Researcher: The target is ClpS from an Acidobacteriota bacterium, possibly just one domain of it. ClpS is an adaptor that hands certain proteins to the Clp protease for degradation. The binder is a nanobody of 120 residues. Structures and binding outcomes here are all computed, none measured. Residues are counted straight along each chain, not by an antibody numbering scheme.

Target sequence: MTQTITRKEREDRSLEEKAPLFNVVLLNDDDHSYDYVIEMLQKIFCFSWQQAYDHAVEVDFTGRTILITCGLEEAQFARDQVHSYGVDHRIPHCRGSMSAIIEPAEPSAS

Starting nanobody: QVQLQESGGGLVQAGGSLRLSCAASGSLADFGGAGWYRQAPGKQRELVAAIRGETLTYYANSVKGRFTISRDNAANTVYLQMNSLKPEDTAVYYCNVKLSKGRPGGPDYWGQGTQVTVSS

The two are predicted to dock like this:
Amino acid sequence: MTQTITRKEREDRSLEEKAPLFNVVLLNDDDHSYDYVIEMLQKIFCFSWQQAYDHAVEVDFTGRTILITCGLEEAQFARDQVHSYGVDHRIPHCRGSMSAIIEPAEPSAS
Amino acid sequence: QVQLQESGGGLVQAGGSLRLSCAASGSLADFGGAGWYRQAPGKQRELVAAIRGETLTYYANSVKGRFTISRDNAANTVYLQMNSLKPEDTAVYYCNVKLSKGRPGGPDYWGQGTQVTVSS
């Protein structure tokens, strides 16, 4: 007795389901300068100066900015790069890197 | 400390224009940045436009090409020129001023808001 479920049918069904996407979100604080944010975003995300500046304004004015939307593994890698970038030497009381979080990007059921 | 007076709101037909003004009290020599936010009923307040220094501007994607922020330091006033208005632009518009020089997180000052209503 042989059971055959084609690999293509299983793969096709999986591709029809939406893979979850995640936002990597930078959070504001008082411990990092505009120059730091622009330099960090250019280095980590290869943003143009204008893209990095726009994100710096968003995070400054609204408390948060969505940097990229991607799969979970890439999002975790990007968040970790933000968390490891280091202190802003321009700010004497700065104690570490800025914070980033990961949140679901697609509309959720809830 | 800093008091903000907004003006220029009102009722306008779609496709029309309005110019919002935000006059700040006192000296604005320390004026590091300013922004316009809007809040429609049942929605979160959103940043629409911002300016730092004299020329470094930011615009939300929904208003790029239609709105222009500017600043007149002699008049201690920030402007938002709104062209090609759509019903979706209907909201209370708030002026915000940041006194921070070169870094995030400085004190914020807010106006009381001015209603903009765009009829179809």

What does the site look like?

Modeller: It is an acidic patch with greasy and aromatic spots. Helices supply target Y34, V37, W49, Y53, D54, V57, E58, D60 and F61; loops add N28, D29, D30, D31, H32, S33, I91 and M98. In the starting model, binder Y37, L47 and A50 cover target F61. From CDR2, R52 lies on target Y34, L56 on target Y53, and Y58 against target D54, V57 and E58. From CDR3, K98 reaches target D60 and F61, P104 touches target S33, Y34 and D60, and the backbone of G105 hydrogen-bonds to target D60.

Researcher: The first step is K98Y, in CDR3. The lysine's side chain hydrogen-bonds to the backbone of target D60 and rests on target F61. What does tyrosine do?

Modeller: It is predicted to diminish binding strongly, so the baseline stays as it was. The variant's pose is too uncertain to read new contacts from. A likely reason is charge: lysine is positive and suits an acidic neighbour such as target D60, while tyrosine is neutral.

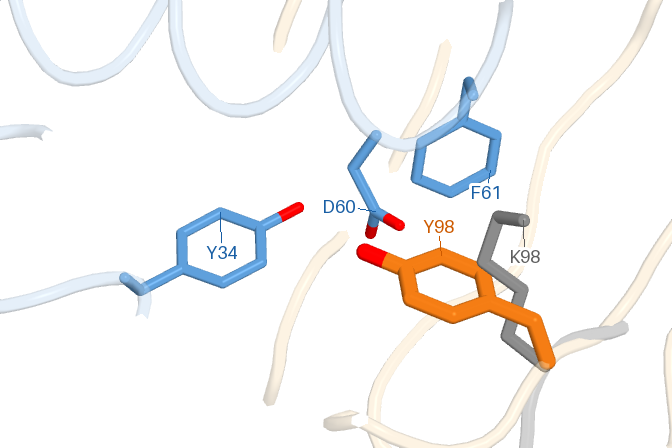
K98Y laid onto the earlier pose, with the old lysine in gray, the new tyrosine in orange and target Y34, D60 and F61 in blue. These views use one predicted model apiece and draw its polar contacts as dashes; the text counts only contacts that most of the models share.

Researcher: Next is G102Y. This CDR3 glycine only grazes target S33 and Y34. Is there room for a big ring?

Modeller: Apparently not: the variant is a poorer predicted binder, by a clear margin, and is dropped. Its placement is not reliable enough to show where the ring goes. Tyrosine is far bulkier than glycine, so crowding is a reasonable guess.

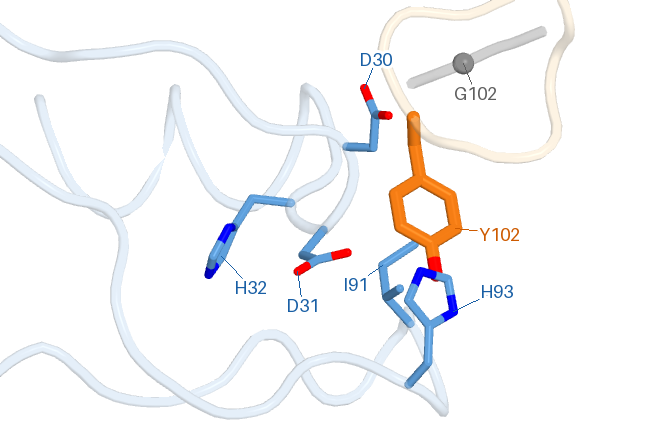
G102Y laid onto the earlier pose, near target D30, D31, H32, I91 and H93.

Researcher: The third step pairs K98H with P104F, both in CDR3. Position 98 serves target D60 and F61; P104 touches target S33, Y34 and D60.

Modeller: The pair is far inferior by the score, and the baseline is unchanged. Neither new side chain has a trustworthy position. Histidine is mostly uncharged at neutral pH, so K98H may weaken the attraction to target D60, but the pair can't show how much P104F contributes.

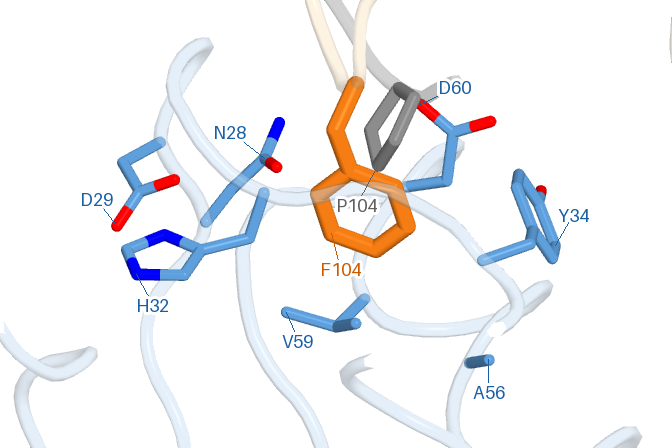
P104F in CDR3, with target N28, D29, H32, Y34, A56, V59 and D60.

Researcher: Now CDR2, with R52Y. The arginine lies on target Y34. Could a ring replace it?

Modeller: The mutation is predicted to be strongly deleterious and isn't kept. No dependable pose emerges, so the lost contact with target Y34 can't be compared with a new one. Tyrosine does give up arginine's positive charge, which may matter beside so acidic a surface.

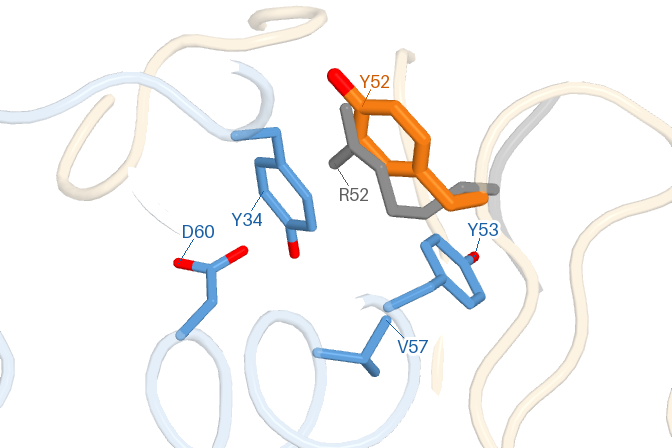
R52Y in CDR2, with target Y34, Y53, V57 and D60.

Researcher: S100R adds a positive charge to CDR3, where the serine has no steady contact with the target.

Modeller: This one is predicted to boost binding greatly, and it becomes the new baseline. Yet R100 itself makes no steady contact. Instead the pose shifts: binder K101 now bonds to target N28 and D29 and lies against target D30, while K98 loses its hold on target D60 and P104 leaves target S33. A general attraction between arginine and the acidic surface may help, but the contacts don't settle it.

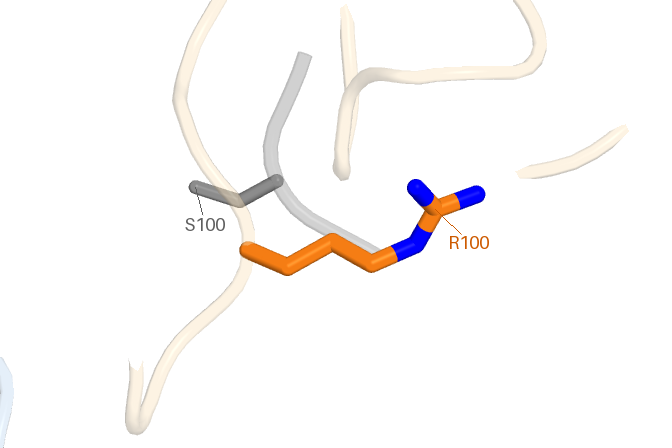
S100R in CDR3, where no target residue is close enough to be drawn.

Researcher: On that baseline come P104I and D108S together. In the shifted pose, neither P104 nor D108 holds a steady target contact.

Modeller: The pair is a far better predicted binder, and both mutations are carried forward. I104 settles among target D29, H32, Y34, V37, D60 and M98, and its backbone pairs with that of target H32. The pose moves again: K98 regains target D60, now with a salt bridge, while K101 lets go of target N28, D29 and D30. Isoleucine's greasy side chain plausibly suits target V37 and M98. S108 touches nothing steadily, but the two mutations are not separated, so credit stays shared.

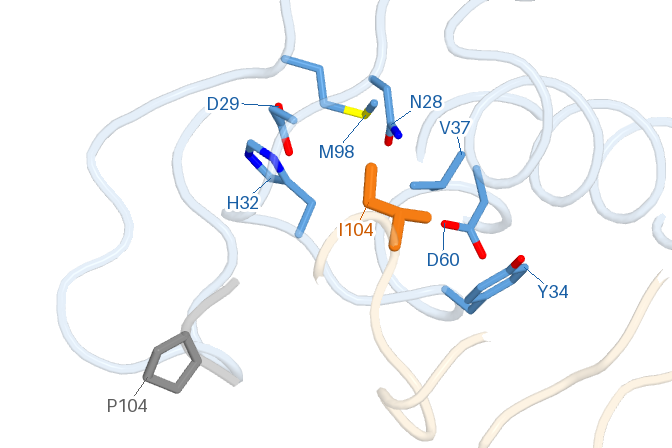
P104I, with the old binder laid onto the new pose, among target N28, D29, H32, Y34, V37, D60 and M98.

Researcher: Next, Y58R with G105P. Y58 in CDR2 packs on target D54, V57 and E58 and hydrogen-bonds to E58; the backbone of G105 in CDR3 bonds to target D60.

Modeller: Together they are predicted to diminish binding severely, so the baseline holds. The model gives no firm position for either residue. Arginine could attract target E58, but it lacks tyrosine's aromatic ring, which may be the greater loss. The share due to G105P is unknown.

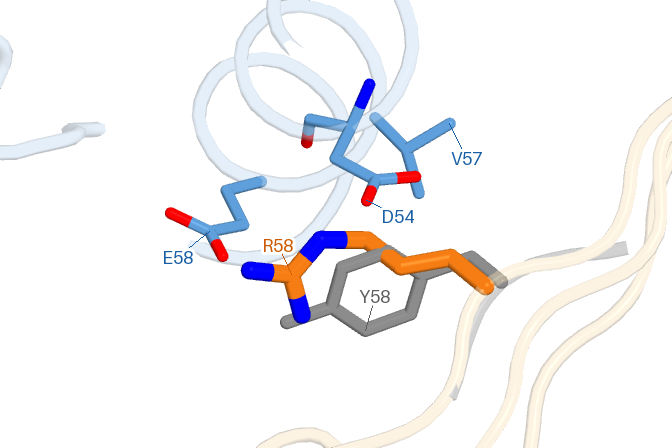
Y58R laid onto the earlier pose, facing target D54, V57 and E58.

Researcher: What about R52Q plus I104E? In the current baseline, R52 packs on target Y34 and Y53, and I104 fills its mostly greasy spot.

Modeller: By the score this is much inferior, and it is discarded. Q52 does hydrogen-bond to target Y34 and Y53, but E104 is left with only a slight touch on target D30. R100 swaps its salt bridge from target D30 to D60, and R103 picks up target N28 and D29, without rescuing the prediction. A negative glutamate is an unlikely fit among target aspartates, though R52Q may also cost something.

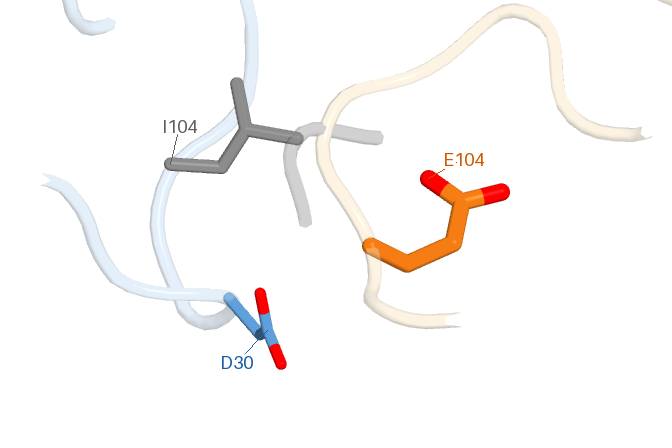
I104E, with the old binder laid onto the new pose, near target D30.

Researcher: T57N and Y58N put two asparagines side by side in CDR2. T57 only brushes target Q50 and Y53; Y58 has the contacts already described.

Modeller: A much poorer predicted binder results, and the baseline remains. N58 keeps target V57 and bonds to target D54, but loses target E58; N57 only brushes target Y53, and R52 no longer packs there. Asparagine is smaller than tyrosine and has no ring, a plausible cost at 58.

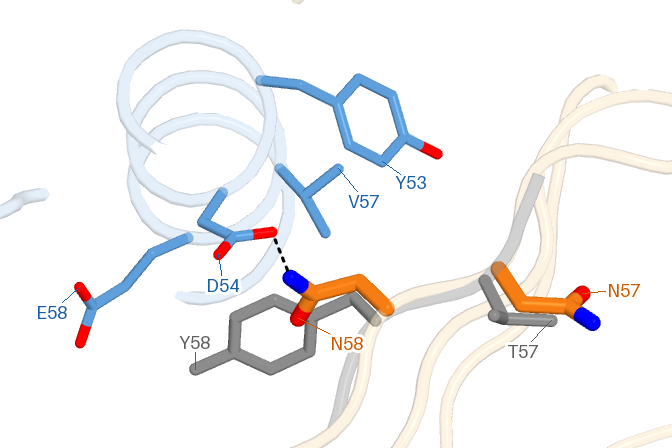
T57N and Y58N, with target Y53, D54, V57 and E58.

Researcher: Y58F removes only the hydroxyl, and G102S comes with it. In the baseline, G102 pairs backbone to backbone with target Y34.

Modeller: Predicted to be neutral, so neither is adopted. F58 still packs on target D54 and V57 but loses E58, and S102 keeps the backbone bond to target Y34. It seems the ring at 58 counts for more than the hydroxyl, provided G102S isn't masking a loss.

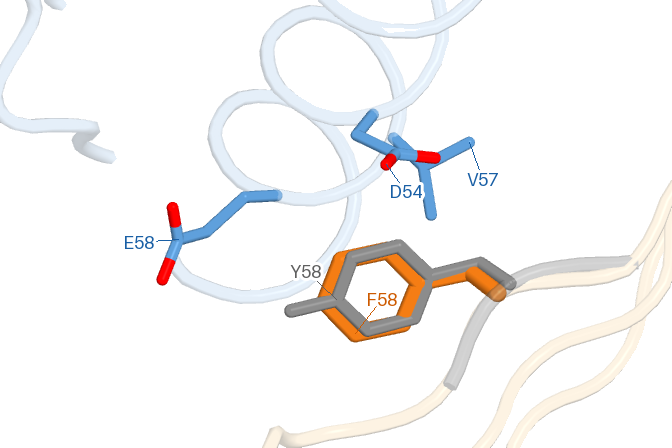
Y58F in CDR2, with target D54, V57 and E58.

Researcher: Then G33T with G105D. G33, in CDR1, lies close to target F61 with hardly any contact; G105 is the backbone partner of target D60.

Modeller: This pair is predicted to be highly deleterious and goes no further. Its pose is too doubtful to list replacement contacts. An aspartate near target D60 would bring like charges together, a fair suspicion, but G33T is not excluded as a cause.

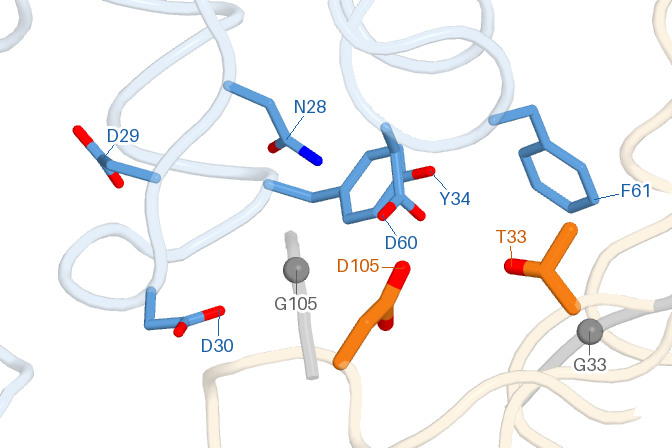
G33T and G105D laid onto the earlier pose, near target N28, D29, D30, Y34, D60 and F61.

Researcher: R100A takes away the arginine gained earlier. It now bonds to the backbone of target D30 and forms a salt bridge with it. Does that matter?

Modeller: Hardly at all: binding is predicted to stay about level, and R100 is retained. A100 has no steady contact, so the visible losses don't explain the result. Arginine helped in a different pose; now, perhaps, the other positive side chains suffice.

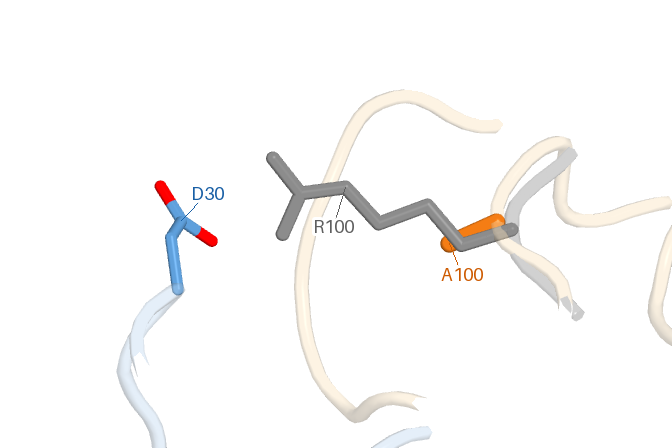
R100A in CDR3, with target D30.

Researcher: G102V and R103Y alter neighbours in CDR3. R103 hydrogen-bonds to the backbone of target D30 and packs on target I91.

Modeller: They are predicted to weaken binding heavily, and the baseline stands. V102 packs on target I91 but loses the backbone bond to target Y34; Y103 moves to target D30 and H93. R100 drops its salt bridge, and I104 trades target D29 and H32 for N28 and V59. Replacing arginine with neutral tyrosine beside acidic target D30 may hurt, but V102 shares the blame.

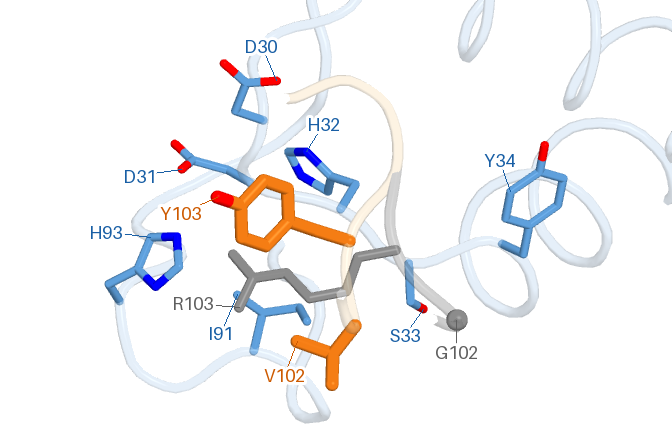
G102V and R103Y, with target D30, D31, H32, S33, Y34, I91 and H93.

Researcher: L56I joins Y58F in CDR2. L56 packs on target Y53 and bonds to it through its backbone.

Modeller: The score is plainly inferior, so the baseline is kept. I56 retains both listed contacts, while F58 again loses target E58. Since Y58F was neutral alongside G102S, the subtle change of shape from leucine to isoleucine is a suspect, not a proven cause.

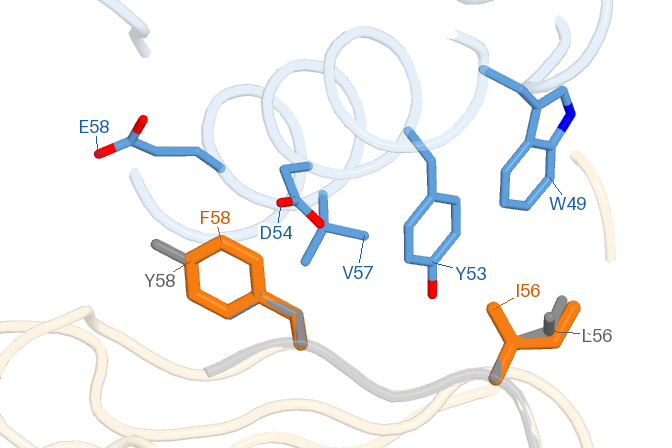
L56I and Y58F, with target W49, Y53, D54, V57 and E58.

Researcher: R52A and G102N: a shortened side chain in CDR2 and a polar one in CDR3.

Modeller: A far poorer predicted binder, and not carried on. The contacts don't show why: A52 still packs on target Y34 and Y53, N102 keeps its backbone bond to target Y34, and L56 even gains target W49. Losing arginine's positive charge is one possibility.

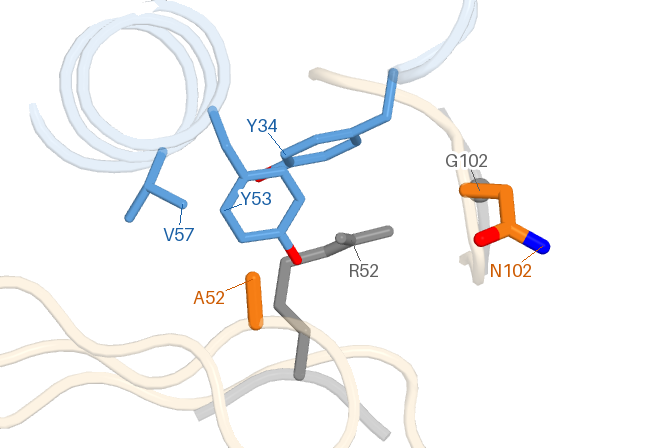
R52A and G102N, with target Y34, Y53 and V57.

Researcher: G102S returns, now with G105L.

Modeller: Binding is predicted to fall sharply, leaving the baseline alone. S102 keeps its bond, but L105 exchanges target D60 for N28, D29 and D30. G106 loses its backbone bond to target D30, and I104 swaps target H32 for N28. A greasy leucine is poorly matched to those polar residues, a likely though unisolated cause.

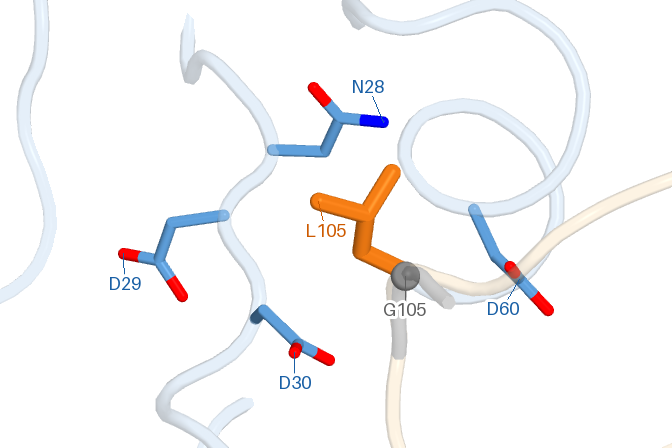
G105L in CDR3, with target N28, D29, D30 and D60.

Researcher: Would a positive charge at 105 do better? The step is G105K with Y58R.

Modeller: No, the pair is predicted to be badly deleterious and is rejected. With no settled pose, the lysine's contacts are unknown. Charge alone evidently doesn't rescue the pair; losing the ring at 58 may again be costly.

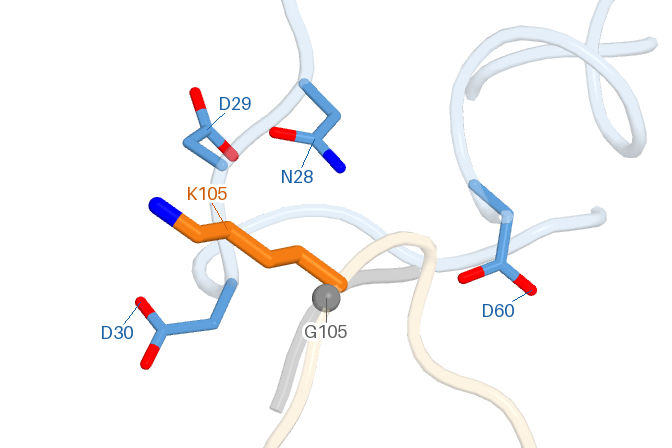
G105K in CDR3, with target N28, D29, D30 and D60.

Researcher: G35Y and L56I come next. G35 is in CDR1, just grazing target F61.

Modeller: Far inferior by the score, so both are left out. Neither residue can be placed with confidence. Tyrosine adds great bulk where glycine has no side chain, which could disturb the fit, but L56I is again involved.

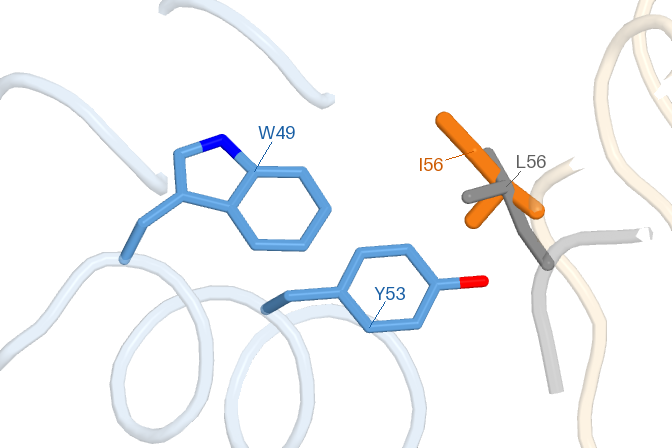
L56I in CDR2, with target W49 and Y53.

Researcher: I104W is a single mutation at the greasy spot. Does a larger side chain gain more?

Modeller: It gains contacts but not predicted strength: binding is expected to drop steeply, and I104 stays. W104 reaches target N28, D29, D30, S33, V59 and others, yet Y58 loses target E58, R100 loses its salt bridge and G102 its bond to target Y34. Tryptophan is probably too big here.

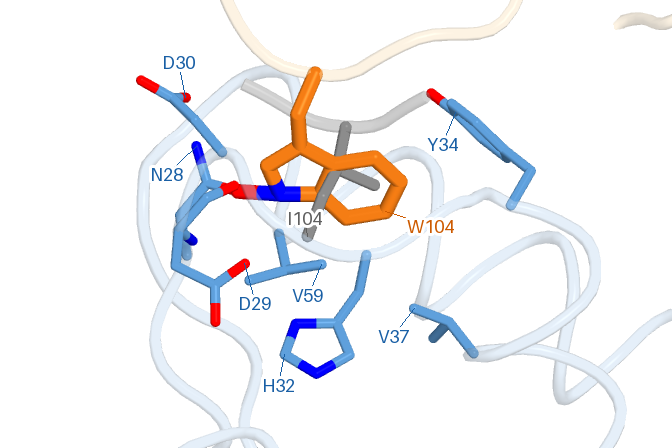
I104W in CDR3, with target N28, D29, D30, H32, Y34, V37 and V59.

Researcher: Which design stands at the end?

Modeller: The one carrying S100R, P104I and D108S, a far better predicted binder than the start, with a confident modelled interface.

Final nanobody: QVQLQESGGGLVQAGGSLRLSCAASGSLADFGGAGWYRQAPGKQRELVAAIRGETLTYYANSVKGRFTISRDNAANTVYLQMNSLKPEDTAVYYCNVKLRKGRIGGPSYWGQGTQVTVSS

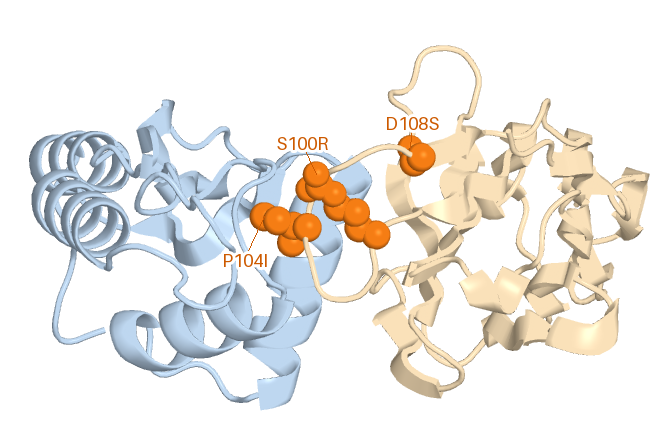
The whole final complex, target pale blue and binder pale orange, with the side chains that differ from the start as orange spheres.

Researcher: So what does this target want from a binder?

Modeller: The predictions favor positive charge against the acidic surface, plus a few well-sized greasy and aromatic contacts. At 98, keep lysine for target D60: tyrosine alone fails, and histidine fails in a pair. At 52, keep arginine; tyrosine fails alone, glutamine and alanine in pairs. Arginine at 100 helps the starting design greatly but is dispensable later.

At 104, a mid-sized greasy side chain looks best. Isoleucine arrives with D108S, so its own share is unproven, but tryptophan alone is clearly too much, and phenylalanine and glutamate fail in pairs. At 58, favor an aromatic ring: phenylalanine is tolerated in one pair, while asparagine and arginine appear only in failing ones. Leucine at 56 is the safer choice over isoleucine.

Keep 102 small: glycine works, serine is tolerated once, and tyrosine alone is harmful. Leave glycine at 105, where proline, aspartate, leucine and lysine all sit in failing pairs, though none is tested alone. The same caution covers G33, G35 and R103. Y37, L47 and A50, which cover target F61, are never varied, so their importance is only inferred. Above all, avoid bulk in tight places and negative charge facing the target's aspartates, and don't take more contacts to mean stronger predicted binding.